Q: What surface of the target does the binder cover?

A: The target is a PqqD family protein from Microbacterium, possibly a single domain of it. The binder, a nanobody, covers an exposed strand and a largely hydrophobic patch on the neighboring helices, with charged residues around the rim. All structures and binding outcomes here are computed predictions, not measured results.

Q: These are the starting sequences, each numbered sequentially rather than by an antibody scheme.

Target: MSIGVAPSVGVEIADDAVYAAALPDGPIIVLRDSAQLIWQEAVGRERDQAIAAIAGLTGEAEGAISGPFHAFVDELVALGLLRED

Nanobody: QVQLVESGGGLVQAGGSLRLSCAASGRTSSINAMGWFRQAPGKEREFVAAIRWSDGSTYYADSVKGRFTISRDNAKNTVYLQMNSLKPEDTAVYYCAAEVIIPSGRYPIPIEYWGQGTQVTVSS

Here is the predicted structure of the unmutated complex.
Amino acid sequence: MSIGVAPSVGVEIADDAVYAAALPDGPIIVLRDSAQLIWQEAVGRERDQAIAAIAGLTGEAEGAISGPFHAFVDELVALGLLRED
Amino acid sequence: QVQLVESGGGLVQAGGSLRLSCAASGRTSSINAMGWFRQAPGKEREFVAAIRWSDGSTYYADSVKGRFTISRDNAKNTVYLQMNSLKPEDTAVYYCAAEVIIPSGRYPIPIEYWGQGTQVTVSS
Repeated sequence: MSIGVAPSVGVEIADDAVYAAALPDGPIIVLRDSAQLIWQEAVGRERDQAIAAIAGLTGEAEGAISGPFHAFVDELVALGLLRED
Repeated sequence: QVQLVESGGGLVQAGGSLRLSCAASGRTSSINAMGWFRQAPGKEREFVAAIRWSDGSTYYADSVKGRFTISRDNAKNTVYLQMNSLKPEDTAVYYCAAEVIIPSGRYPIPIEYWGQGTQVTVSS
């Protein structure tokens, strides 16, 4: 299952942040630093593939990344900003 | 799933006072900090005040230091901004924001949640 942006979500990717909101009335969240990296590597990938990509970029072990990655994706799915197909 | 609801805005005369509240609901156990920002028409959004959740440390913009006080209710996930000696230049939409950090040892993941804003208007 691949991670994607949920329907009716506005996304703007700036140099230093990702801005996302569920339209029309959802709150705005702002993703910087590690959160921005995780969003950008996650969208379009399966969870395991995204974890491997992030590990490659950061030099960290996948085992150190997987827990936080899953928590992040689960939170954004619960907010209606991401979904998995 | 953190939702922020601001209240307490309104119209007040210069020299007066207002108290803003921001109630956080949902998965609030991971809140690291809460605070206030403001945006006047035609200006950039600017920091006003913040409180760190773990130890209650407070931080203020120079423009409000001595006039505004941020506090929290220890039993609730609510922050307050007491605004005294208000000036017309304090007129703005005030936004509550919360920082949630997903802990992971070396890779904390910050997520910023923002409220819808509450209008404060200070008349001369």

The first step changes the binder's R to Y at position 27, R to K at position 106 and E to V at position 112. What do the original residues do?

A: They form salt bridges with the target's E75, E60 and R32, respectively, and E112 also pairs backbone to backbone with target V30. The combination is expected to hurt. No reliable pose emerges, so the cause is unclear.

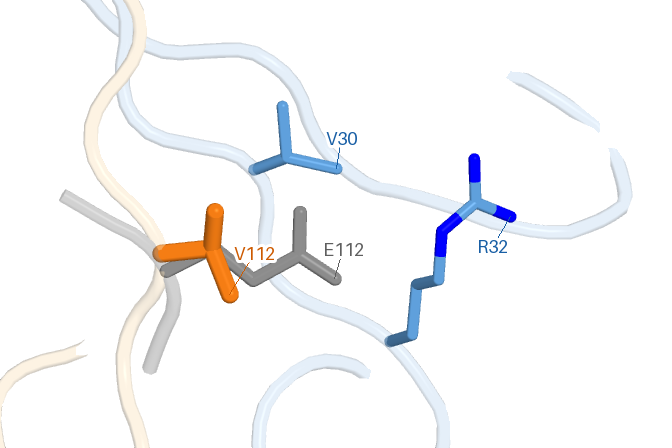
E to V at position 112 near target V30 and R32, with the old side chain gray, the new one orange and target residues blue. Only one of the repeated predictions is pictured each time, with dashes for its possible hydrogen bonds; some don't hold up in repeat predictions, and the text doesn't count them.

Q: What about I to W at position 102 with I to V at position 111?

A: Both are in CDR3, the binder's third variable loop. I102 rests on the target's A71 and F72, and I111 on its I29, L31 and F72. Predicted affinity is lower, and the placement is uncertain. Resizing both side chains may spoil the fit around F72.

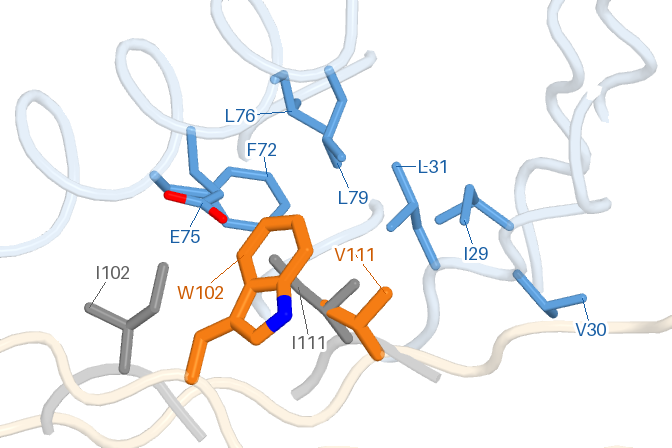
I to V at position 111 and I to W at position 102, with target I29, L31 and F72.

Q: And P to T at position 108, I to V at position 111 and Y to L at position 113?

A: P108's backbone hydrogen-bonds to target S34, and I111 sits on the hydrophobic patch. Y113 lies against target I29 and L79 and hydrogen-bonds to E75. The calculation disfavors this set. Without a dependable pose, no single substitution can be blamed.

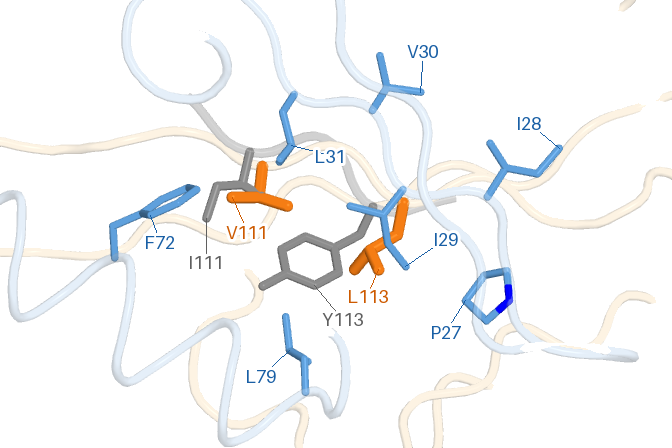
I to V at position 111 and Y to L at position 113, with target I29, L31, F72 and L79.

Q: Next come R to S at position 27 and R to S at position 52.

A: R27, in CDR1, pairs with target E75, while R52, in CDR2, has no lasting contact. The pair is expected to enhance affinity, and this becomes the best design so far. Neither serine holds a steady contact, so the gain is unexplained, but that salt bridge appears dispensable.

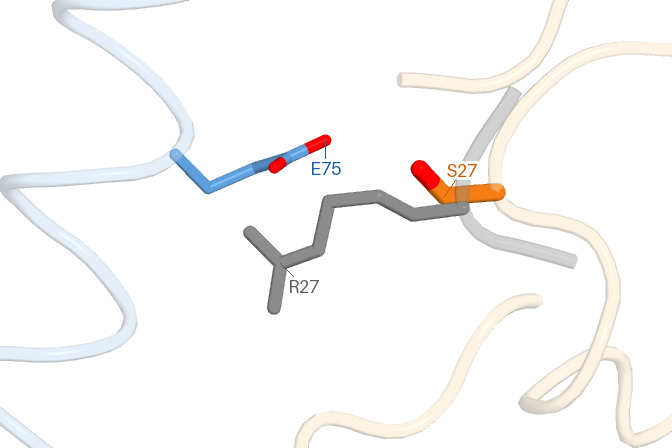
R to S at position 27, with target E75.

Q: What does Y to L at position 113 do alone?

A: Y113 touches target I29, L79 and E75. The substitution is expected to help and is kept. Leucine retains only I29, and the pose shifts: the binder's V2 and L4 reach target P27, and V2 also meets L79, while the binder's Q1 and P108 lose their backbone hydrogen bonds. The smaller side chain may let the framework settle closer.

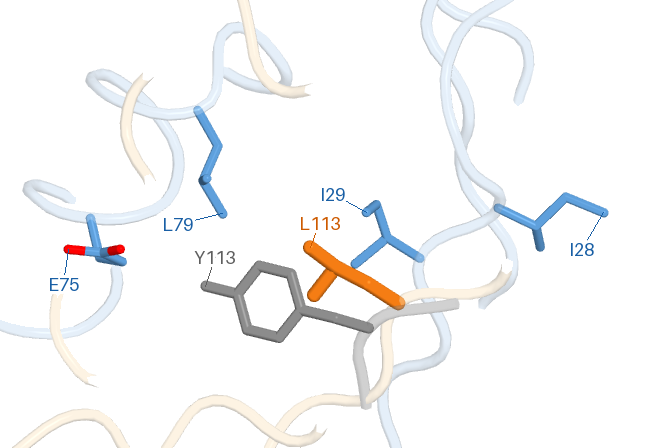
Y to L at position 113, with target I29, E75 and L79.

Q: From there, what of S to Y at position 27, Y to L at position 107 and L to F at position 113?

A: In this pose S27 touches target A78 and hydrogen-bonds to its backbone, Y107 rests on target P68, and L113 on I29. Predicted affinity is much lower. L107 adds target I65 and F113 adds L79, but Y27 has no stable contact and the binder's L4 leaves P27. Those losses may outweigh the added packing.

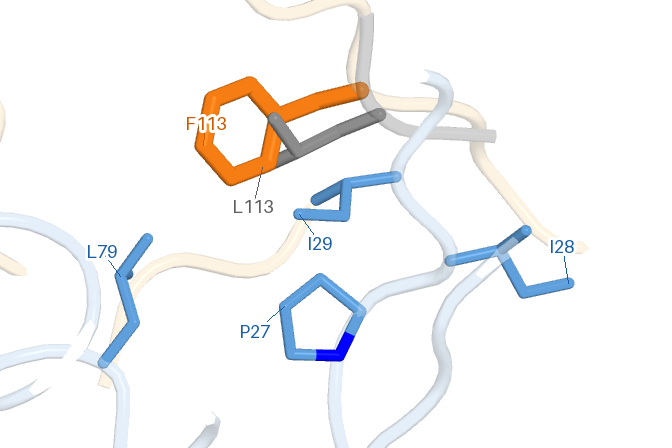
L to F at position 113, with target P27, I29 and L79.

Q: Suppose we take Y to E at position 107, I to W at position 109 and L to V at position 113.

A: Y107 and L113 touch target P68 and I29, while I109 nestles among its A35, P68 and F72. This is strongly disfavored by the calculation, with no trustworthy pose. Tryptophan may be too large there, though it is not tested alone.

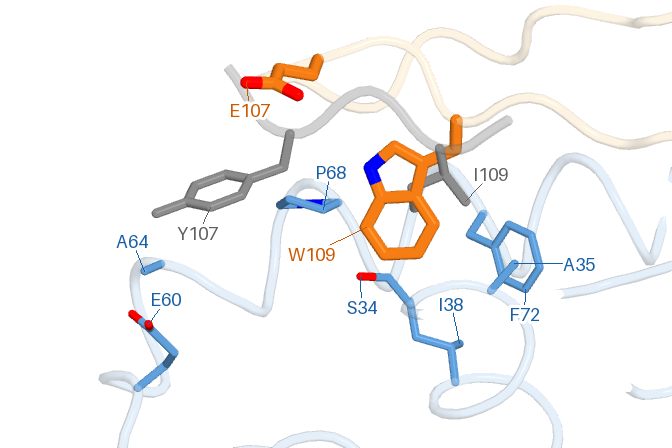
I to W at position 109 and Y to E at position 107, with target A35, E60, P68 and F72.

Q: And I to V at position 109 by itself?

A: I109 spans target A35, P68 and F72. Shortening it is expected to reduce affinity sharply. Valine keeps A35 and F72 but loses P68, suggesting that one extra carbon is needed to bridge the helices.

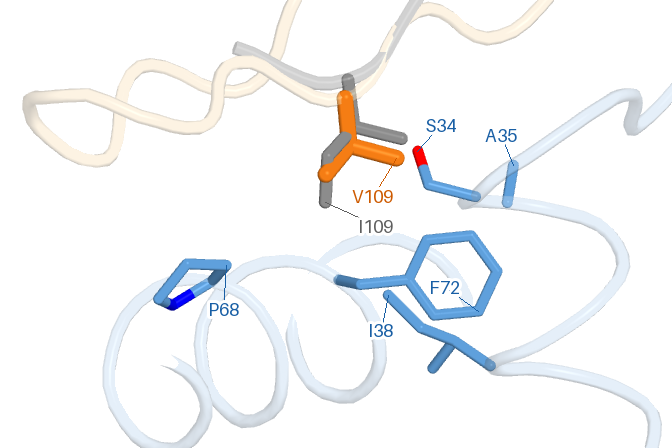
I to V at position 109, with target A35, P68 and F72.

Q: How about I to V at position 111 alone?

A: I111 lies against target L31. This is expected to hurt. Valine still touches L31, so the contacts offer no clear cause; it may fill the hydrophobic space less fully.

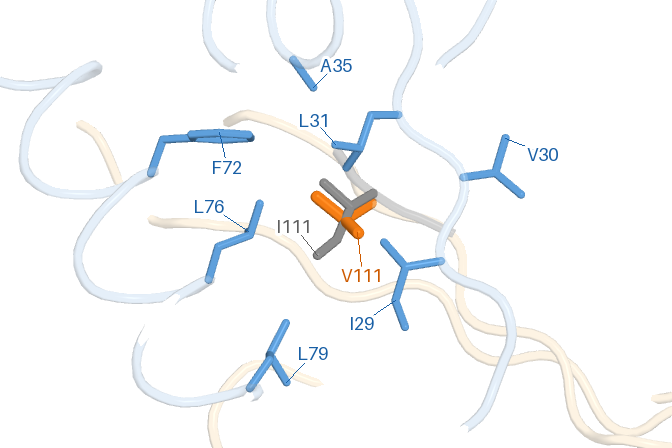
I to V at position 111, with target L31, F72 and L76.

Q: Now S to K at position 27, S to G at position 29 and E to Q at position 112.

A: S27 contacts target A78, S29 hydrogen-bonds to target E75, and E112 engages target V30 and R32. The calculation strongly disfavors the trio. K27 and G29 only graze the target. Q112 keeps the backbone pairing, but its salt bridge to R32 becomes a neutral hydrogen bond, plausibly part of the cost.

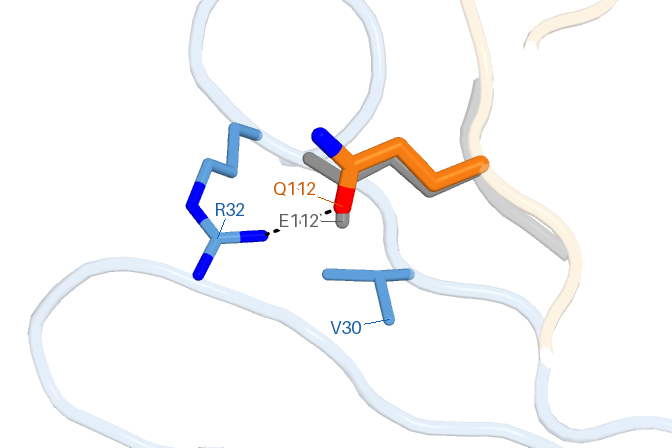
E to Q at position 112, with target V30 and R32.

Q: What follows from S to D at position 27, V to Y at position 100 and Y to R at position 107?

A: S27 sits on target A78, V100 brushes E75, and Y107 rests on P68. Predicted affinity is about the same, so the best design so far stands. Y100 hydrogen-bonds to target E75 and meets L79, and R107 adds a salt bridge to E60. However, D27 loses its contact and the binder's V2 and L4 leave P27, so gains and losses may cancel.

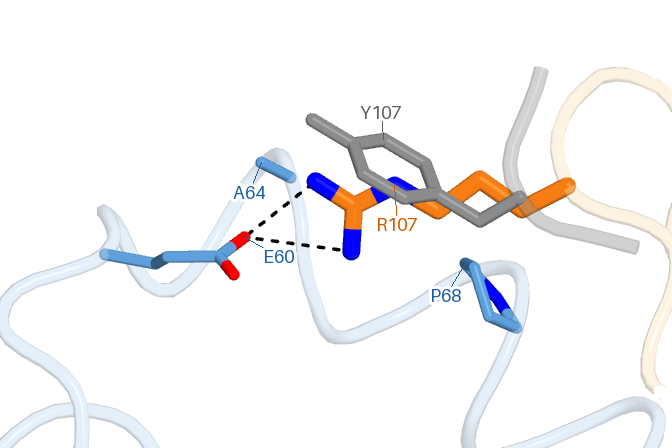
Y to R at position 107, with target E60, A64 and P68.

Q: And S to D at position 29 with S to L at position 104?

A: S29 hydrogen-bonds to target E75, and S104 touches target P68. Together the substitutions are expected to hurt considerably. L104 adds target G67, but D29 makes no steady contact and the framework leaves P27. Repulsion between the aspartate and E75 is one possible reason.

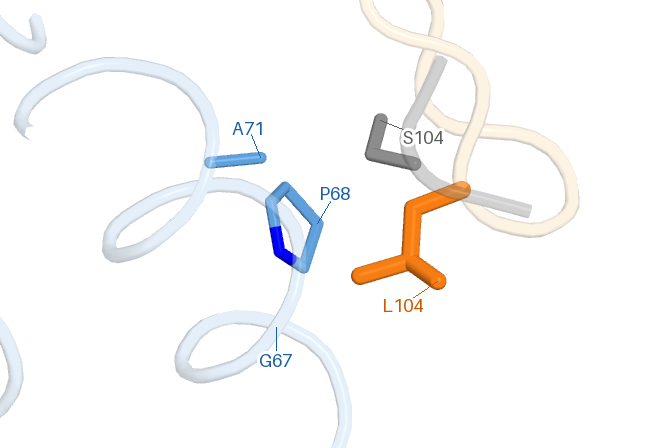
S to L at position 104, with target G67, P68 and A71.

Q: What happens with I to K at position 111?

A: I111 touches target L31. Predicted affinity falls steeply, and no credible pose remains. A charged side chain probably suits this hydrophobic surface poorly.

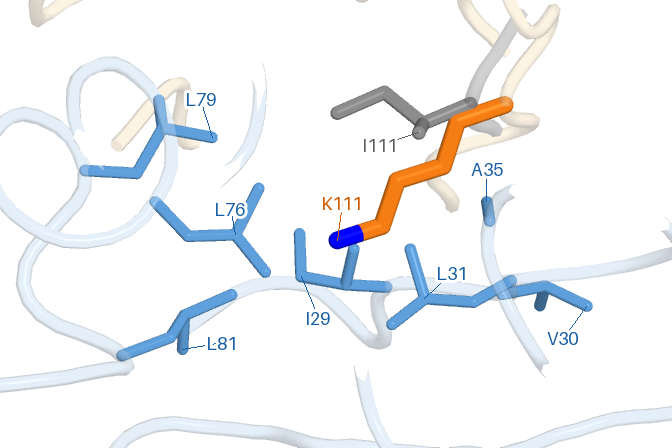
I to K at position 111, with the variant laid onto the earlier design's pose, near target I29, L31 and L76.

Q: Consider N to D at position 32, Y to D at position 107 and P to I at position 110.

A: N32 has no lasting contact, Y107 rests on target P68, and P110 skims A35. The calculation strongly favors the set, making it the best design so far. D32 stays out of contact, D107 grazes target S34, and I110 brushes V30, L31 and A35. Meanwhile the binder's V100, I109 and I111 gain packing on target E75, I38 and F72, respectively, as I102 leaves E75. CDR3 may seat better, but no substitution can be credited separately.

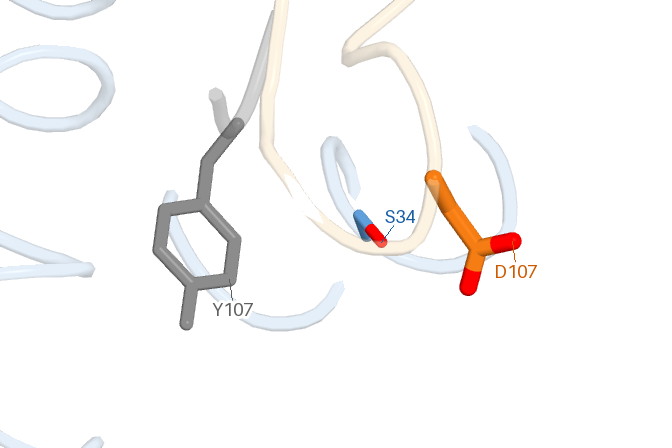
Y to D at position 107, with the old binder laid onto the new pose, near target S34.

Q: What about I to A at position 110 with L to Y at position 113?

A: I110 lightly touches target V30, L31 and A35, and L113 lies on I29. Predicted affinity is far lower. A110 keeps the light contacts and Y113 regains target L79 and E75, but the binder's V2 and L4 lose P27. Tyrosine may again hold the framework away, though alanine could contribute to the loss.

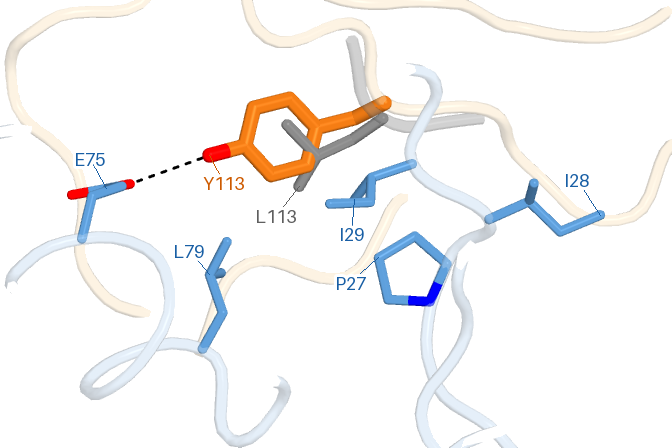
L to Y at position 113, with target P27, I29, E75 and L79.

Q: Then P to S at position 103, R to T at position 106 and D to Y at position 107?

A: P103 brushes target P68, R106 forms a salt bridge with E60, and D107 grazes S34. These are expected to reduce affinity. S103 meets P68 and Y107 spreads over target S34, I38, I65 and P68, but T106 loses contact and the binder's I111 leaves F72. The added packing may not repay those losses.

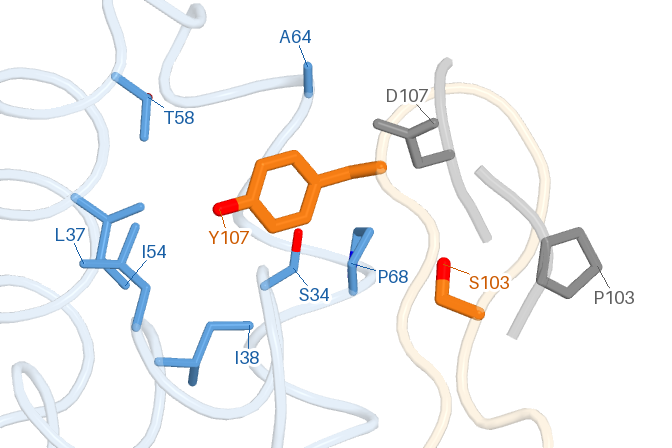
D to Y at position 107 and P to S at position 103, with the old binder laid onto the new pose, near target S34, I38 and P68.

Q: And R to W at position 106?

A: R106 leans on target E60 and pairs with its charge. The substitution is expected to make little difference and is not kept. Tryptophan lies against target I38, I54, E60 and I65, and the binder's D107 gains a hydrogen bond to S34. These contacts seem to make up for the salt bridge.

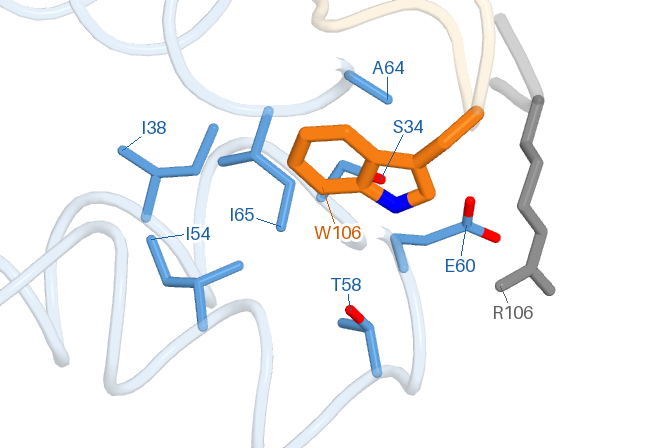
R to W at position 106, with target I38, I54, E60 and I65.

Q: What does S to G at position 29 do alone?

A: S29 hydrogen-bonds to target E75. Predicted affinity is essentially unchanged, and serine stays. Glycine only skims target E75 and L79, so that bond appears to add little.

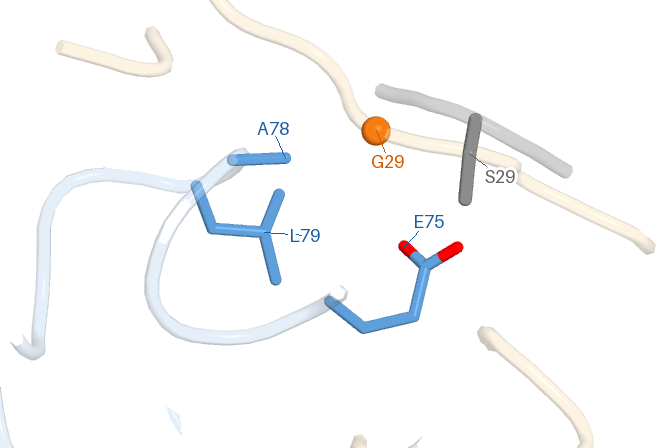
S to G at position 29, with target E75, A78 and L79.

Q: And L to V at position 113?

A: L113 rests on target I29. The calculation disfavors this substitution. Valine touches target P27 and I29, and the binder's W114 gains packing on I28, but its V2 and L4 lose P27. Leucine's size and shape may best accommodate that framework contact.

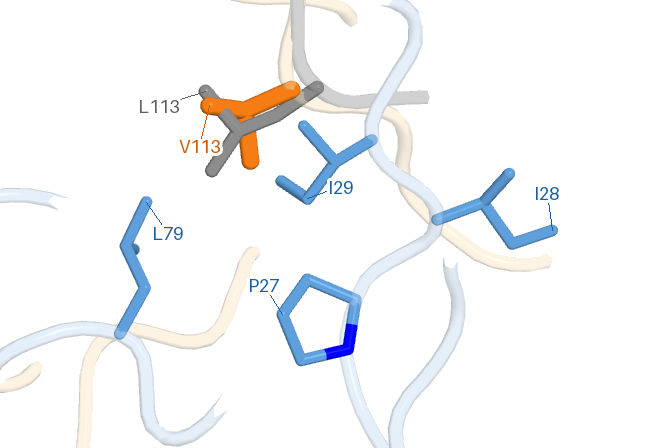
L to V at position 113, with target P27, I28, I29 and L79.

Q: Which design is best overall?

A: The one carrying R to S at positions 27 and 52, N to D at position 32, Y to D at position 107, P to I at position 110 and Y to L at position 113. Its predicted affinity is far higher than the start's, and its interface is modelled with confidence.

Final nanobody: QVQLVESGGGLVQAGGSLRLSCAASGSTSSIDAMGWFRQAPGKEREFVAAISWSDGSTYYADSVKGRFTISRDNAKNTVYLQMNSLKPEDTAVYYCAAEVIIPSGRDPIIIELWGQGTQVTVSS

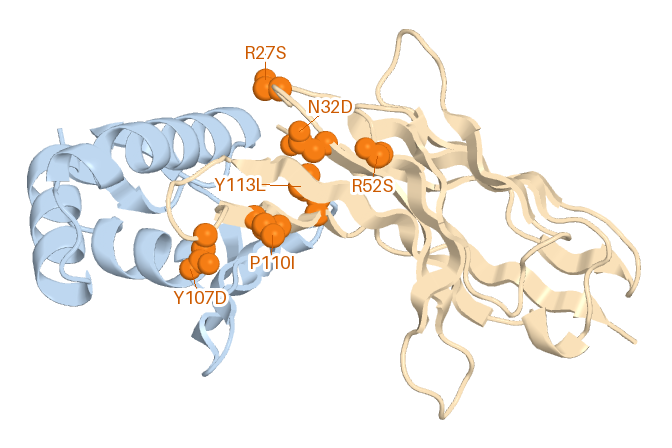
The whole final complex, with the target pale blue, the binder pale orange and side chains that differ from the start as orange spheres.

Q: What does this target want from a binder?

A: The predictions favor a closely fitted hydrophobic CDR3. Isoleucine suits binder position 109, against target A35, I38, P68 and F72, and position 111, against L31, F72 and L76. Valine at either, or lysine at 111, is disfavored. The binder's I102 also covers F72.

Along the target's strand, the binder's E112 and W114 make backbone hydrogen bonds to V30 and I28, and E112's charge complements R32. Leucine is preferred to tyrosine or valine at position 113, apparently because it lets the binder's V2 and L4 reach target P27.

The rim is more tolerant: binder position 106 accepts arginine or tryptophan, and position 29 serine or glycine. Serines at 27 and 52 are favored as a pair, and D32, D107 and I110 as a group. The predictions argue against adding bulk for extra contacts when it costs the fit on the hydrophobic patch or the framework's hold on P27.